Engineer: What is the target?

Analyst: A thioredoxin domain-containing protein from Rhizobiaceae, possibly just one domain of it. The site combines strands, loops and parts of helices.

Engineer: The target sequence is: MQTELPVAFALTDHFGQQVNASSYAGKWMLVFFGFTNCRVVCPRNLGKLSEALDLVDPGIALNIQPLYITVDPARDTPEVMREFLENRFPRFRGLTGDEHEINLAKENFGVFARRVDEGDGQYQMPHTSLTYLLDPDGRYHSHWPSVLELTEIHDRIRDAVVGAELVT

The starting design, a 73-residue minibinder, is: MKLTPEEEFQKLIKVMKELEKFFFDYADEGNPGSSAEEIQEDLELLIELVYIYPFEGDKSFDEVIELFKKSKQ

Analyst: It meets the site with two helices. All structures and binding effects here are computed from models, not measured. Each step edits the best binder so far, the parent sequence, and is compared with it.

Engineer: Take F9L, F24Y and A36K. In helix 1, Phe9 touches target Val7 and Tyr140, and Phe24 touches target Phe112 and Arg114. In helix 2, Ala36 meets target Val116 and Gln124. Is predicted affinity enhanced?

Analyst: No, greatly diminished. No reliable pose emerges, and the blame can't be divided among the edits.

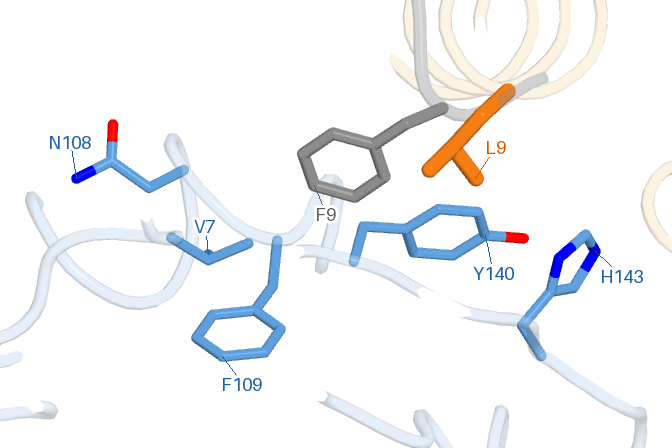
F9L overlaid on the parent pose near target Val7 and Tyr140, with the old side chain gray, the new orange and target residues blue. In every panel, a dashed line is a polar contact in that particular model; the description keeps to bonds found in a majority of the models.

Engineer: If F9V and F24V replace those same rings, what happens to binding?

Analyst: Predicted binding decreases sharply, with no settled pose. Small, branched valine may reach too little of the target, and it suits helices poorly.

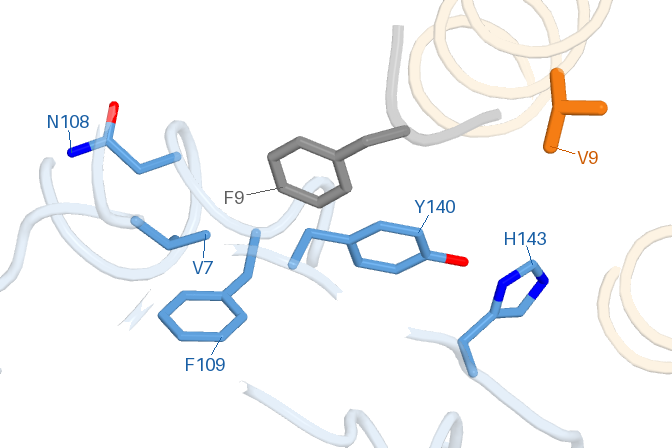
F9V overlaid on the parent pose near target Val7 and Tyr140.

Engineer: Leu43 in helix 2 rests against target Phe112 and His127. Does L43R improve complementarity?

Analyst: No, modelled binding worsens greatly. The arginine touches target Pro126 instead, and binder Ala36 and Ile39 lose target Val116. A long, charged side chain probably fits this greasy spot badly.

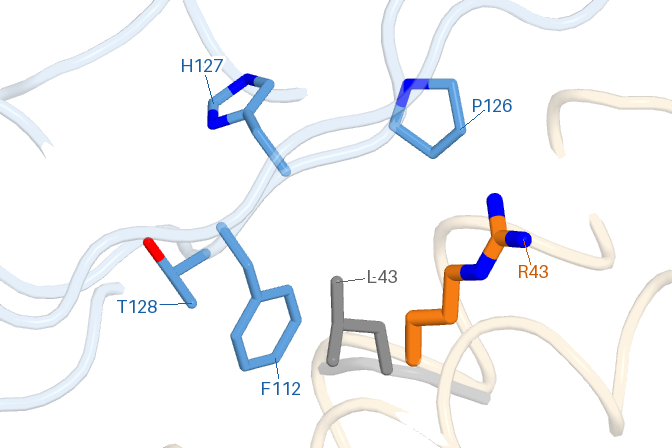
L43R with target Phe112, Pro126 and His127.

Engineer: Next are F9M and E37D. Phe9 lies on target Val7 and Tyr140, while Glu37 in helix 2 forms a salt bridge with target Arg39, near the like-charged Glu118. Is affinity enhanced?

Analyst: No, the prediction is much diminished, without a dependable pose. Losing the ring or shortening the acid could each matter.

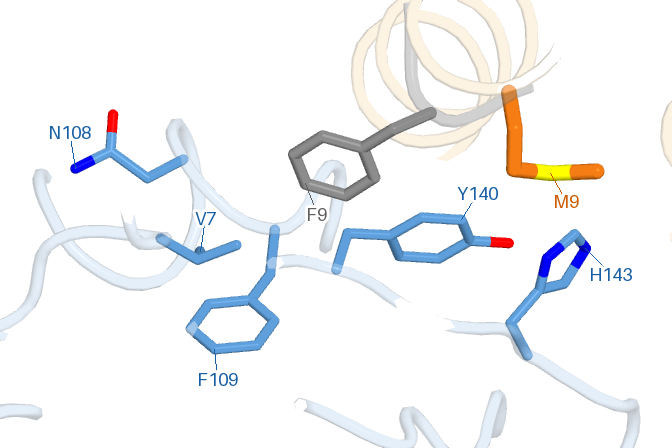
F9M overlaid on the parent pose near target Val7 and Tyr140.

Engineer: What happens with E6F, K17Y and L19F, all in helix 1? Glu6 sits by the target's like-charged Glu4, Lys17 grazes its Glu107, and Leu19 touches its Phe112.

Analyst: Predicted binding decreases. Phe6 touches target Thr3 and Glu4, Phe19 keeps target Phe112, and Tyr17 finds no lasting partner. The added rings seem to gain little, but the contacts don't explain the drop.

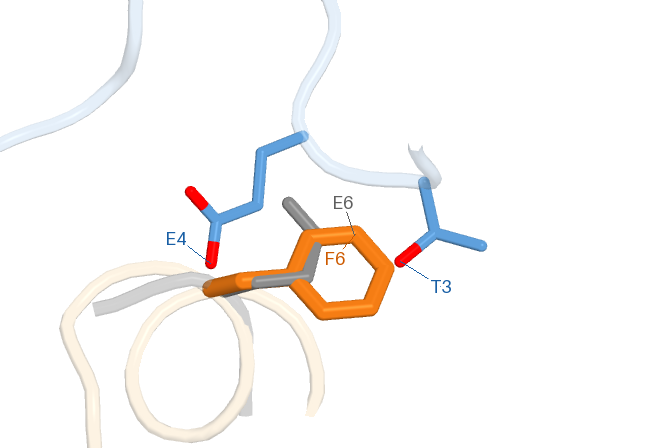
E6F beside target Thr3 and Glu4.

Engineer: Glu20 in helix 1 leans on target Phe112. Does E20L improve the fit?

Analyst: No, predicted binding worsens greatly, and the pose becomes uncertain. Leucine looks a natural partner for a ring, but this position may need a polar tip facing water.

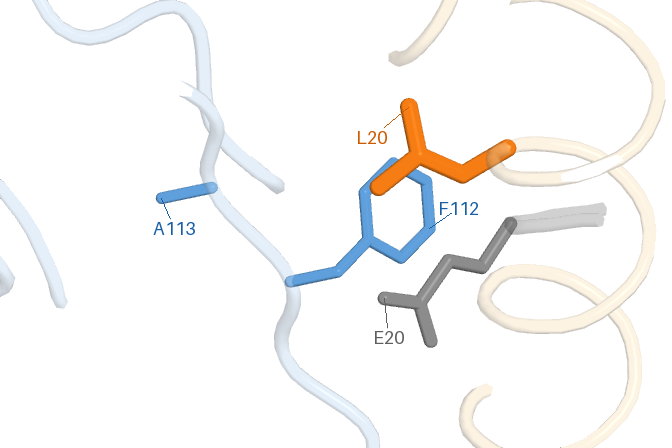
E20L overlaid on the parent pose near target Phe112 and Ala113.

Engineer: Consider A36P and Q40M in helix 2. Ala36 touches target Val116 and Gln124. Gln40 touches target Val41 and Pro126 and hydrogen-bonds to the backbone of target His127. Is affinity enhanced?

Analyst: No, diminished in the model. Pro36 adds target Glu118, and Met40 keeps its neighbours but cannot make that hydrogen bond. Binder Glu44 trades its bond to target Ser129 for a salt bridge with target Arg44. The lost bonds may be the cost, though proline could contribute.

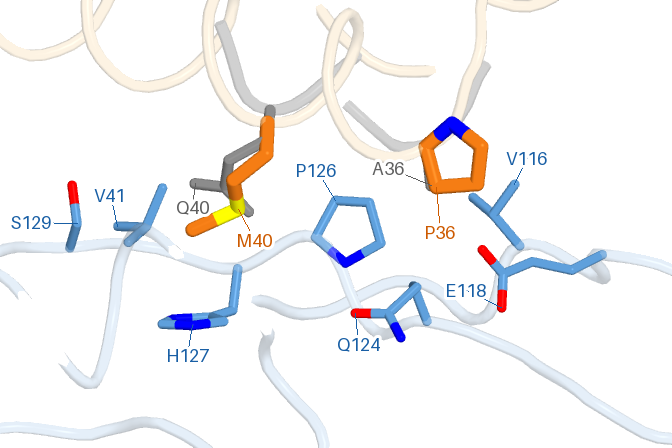
Q40M and A36P with target Val41, Val116, Glu118 and His127.

Engineer: What does F24N do, replacing the ring against target Phe112 and Arg114?

Analyst: Predicted binding stays about level, so the parent sequence stands. Asn24 hydrogen-bonds to target Arg114, which binder Ala27 now touches too. These contacts plausibly offset the lost packing.

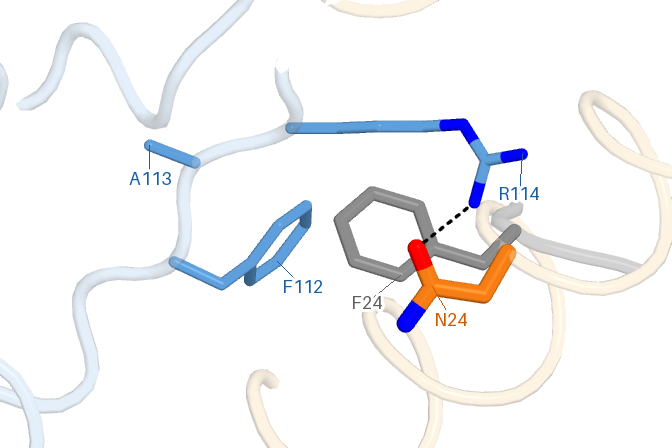
F24N with target Phe112 and Arg114.

Engineer: Ile13 in helix 1 contacts target Phe109, and Ile47 in helix 2 contacts target Thr128 and Leu130. Do I13L and I47L improve complementarity?

Analyst: Yes, modelled binding improves, and both carry forward. Leu13 only brushes target residues 107 to 110, Leu47 adds target Ser129, and binder Met16 gains target Phe112, although Ile39 loses target Val116. Leucine keeps the hydrophobic bulk and favors helices more, which may help at either position.

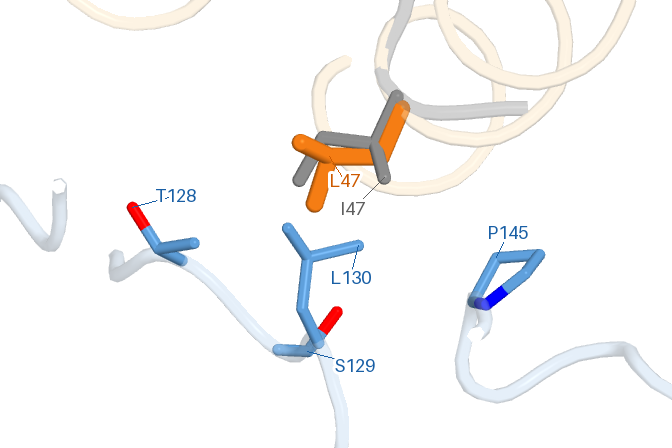
I47L with target Thr128, Ser129 and Leu130.

Engineer: Now E6D, E20K and F24W. In this parent sequence, Glu6 touches target Thr3 and Glu4, Glu20 touches target Phe112, and Phe24 only target Arg114. Is affinity enhanced?

Analyst: Yes, enhanced in the prediction, and all three are kept. Asp6 still meets target Glu4 and Lys20 target Phe112, while Trp24 spans target Phe112, Ala113 and Arg114. Binder Glu56 gains a salt bridge to target Arg156, and Phe23 loses target Phe112. Tryptophan's broad ring could explain the gain, but it isn't isolated.

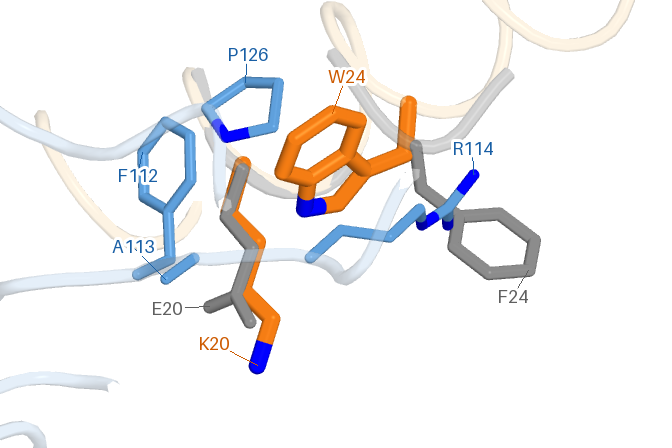
F24W and E20K with target Phe112, Ala113 and Arg114.

Engineer: Suppose E37W and L43W go in. Glu37 pairs with target Arg39, and Leu43 lies against target Phe112 and His127. What happens?

Analyst: Predicted binding falls steeply, with no credible pose. Trp37 cannot form the salt bridge, and Trp43 may be too bulky.

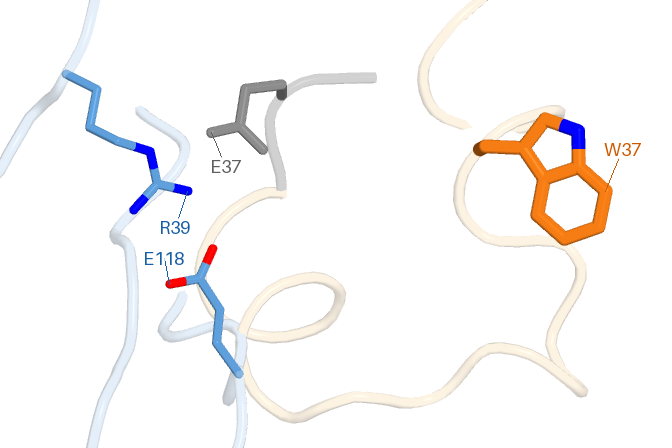
E37W overlaid on the parent pose near target Arg39 and Glu118.

Engineer: Do E8G, F9Y and L19K improve the fit? Glu8 in helix 1 hydrogen-bonds to target Tyr140, Phe9 touches that ring and target Val7, and Leu19 touches target Phe112.

Analyst: No, modelled binding worsens greatly, and no clear pose forms. Glycine removes the bond and may loosen the helix, while the other edits add polarity at hydrophobic contacts. Any could be responsible.

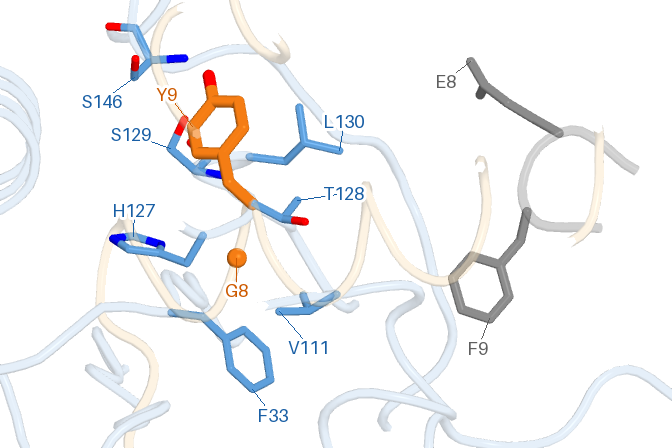
F9Y and E8G overlaid on the parent pose, with target residues including Phe33, His127 and Leu130.

Engineer: E8V replaces the glutamate bonded to target Tyr140, and W24N the ring across target Phe112 to Arg114. Is affinity enhanced?

Analyst: No, predicted affinity is far lower and the pose unresolved. Asn24 is tolerated earlier, which casts suspicion on Val8, but here it displaces tryptophan in a different parent sequence.

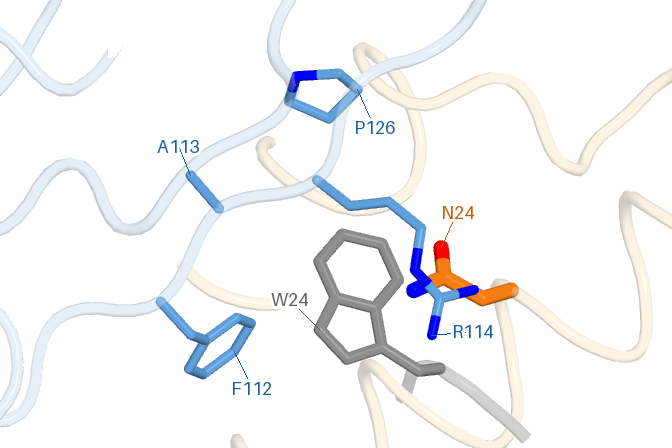
W24N overlaid on the parent pose near target Phe112, Ala113 and Arg114.

Engineer: What happens with D6Y, K20E and E37D? The old residues meet target Glu4, Phe112 and Arg39, respectively.

Analyst: Predicted binding stays about the same, and none is kept. Each retains that partner, and binder Gln40 gains another hydrogen bond to target His127. Position 20 apparently accepts either charge.

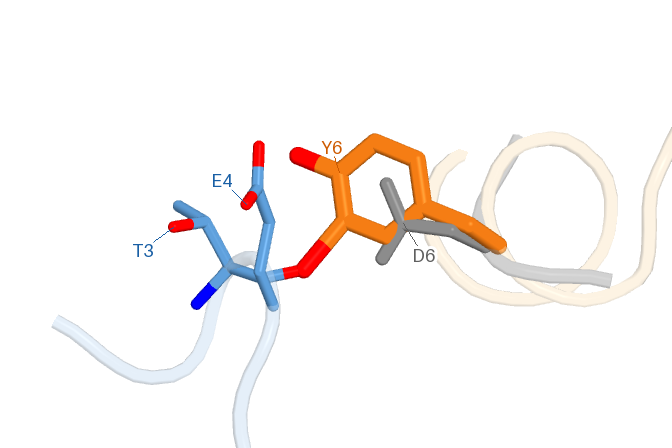
D6Y beside target Thr3 and Glu4.

Engineer: Does E37D alone, shortening the acid paired with target Arg39, improve complementarity?

Analyst: No, modelled binding worsens greatly, with no trustworthy pose. Yet Asp37 holds the salt bridge in the previous step, so reach alone can't explain this. Its effect seems to depend on the accompanying edits.

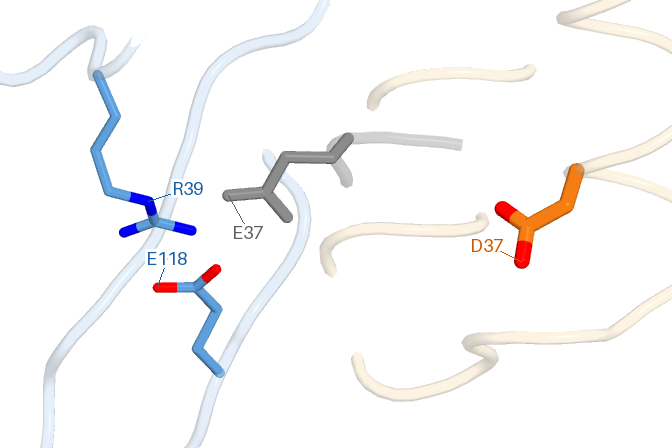
E37D overlaid on the parent pose near target Arg39 and Glu118.

Engineer: Pro54 in helix 2 has no consistent target contact. Does P54L enhance affinity?

Analyst: Yes, predicted affinity is enhanced, and the edit stays. Leu54 has no steady partner either. Binder Pro5 gains target His141 and Gln40 the extra bond to target His127, while Glu56 loses target Arg156. Removing proline may let the helix settle, an indirect effect the contacts can't confirm.

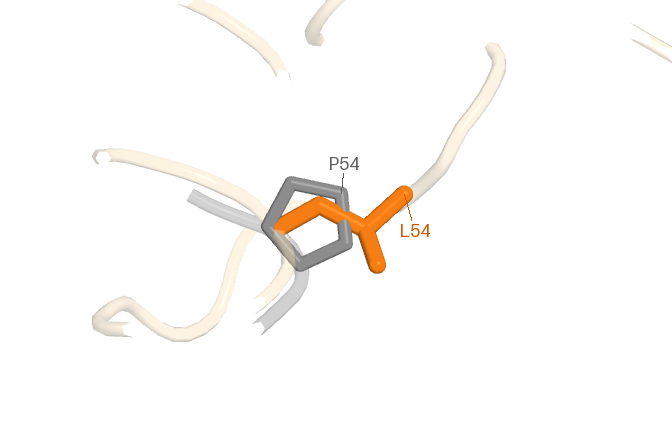
P54L, with no target residue near enough to be drawn.

Engineer: Which design is best overall?

Analyst: The one carrying E6D, I13L, E20K, F24W, I47L and P54L. It is predicted to bind far better than the start, with a confidently modelled interface: MKLTPDEEFQKLLKVMKELKKFFWDYADEGNPGSSAEEIQEDLELLLELVYIYLFEGDKSFDEVIELFKKSKQ

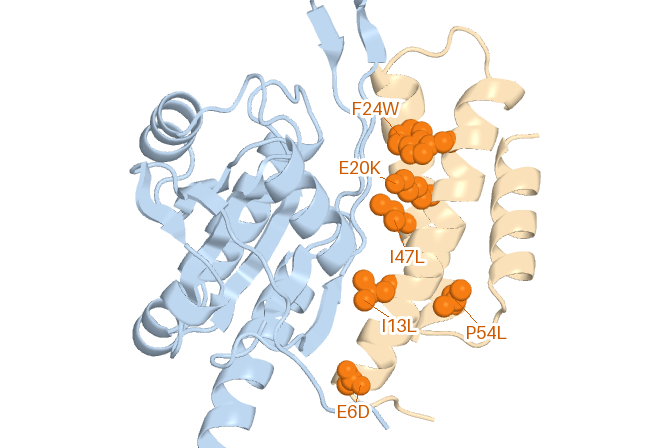
The final complex, with the target pale blue, the binder pale orange and side chains changed from the start as orange spheres.

Engineer: What does this target want from a binder?

Analyst: The predictions favor a hydrophobic face with polar anchors. Binder Leu19, Phe23, Trp24 and Leu43 surround target Phe112, Met16 and Leu47 cover target Thr128 and Leu130, and Phe9 and Leu13 meet target Tyr140 and Phe109. Among the anchors, Glu8 bonds to target Tyr140, Glu37 to target Arg39 and Gln40 to target His127. Binder Asp28, Glu44 and Tyr51 also make polar contacts, but are never varied.

They favor leucine at 13, 47 and 54, a long charged residue at 20 and probably tryptophan at 24. They disfavor arginine at 43, leucine at 20 and, as a lone edit, aspartate at 37. Every variant replacing Glu8 or Phe9 also fares badly in the models, though always alongside other edits, so keeping both is the cautious choice.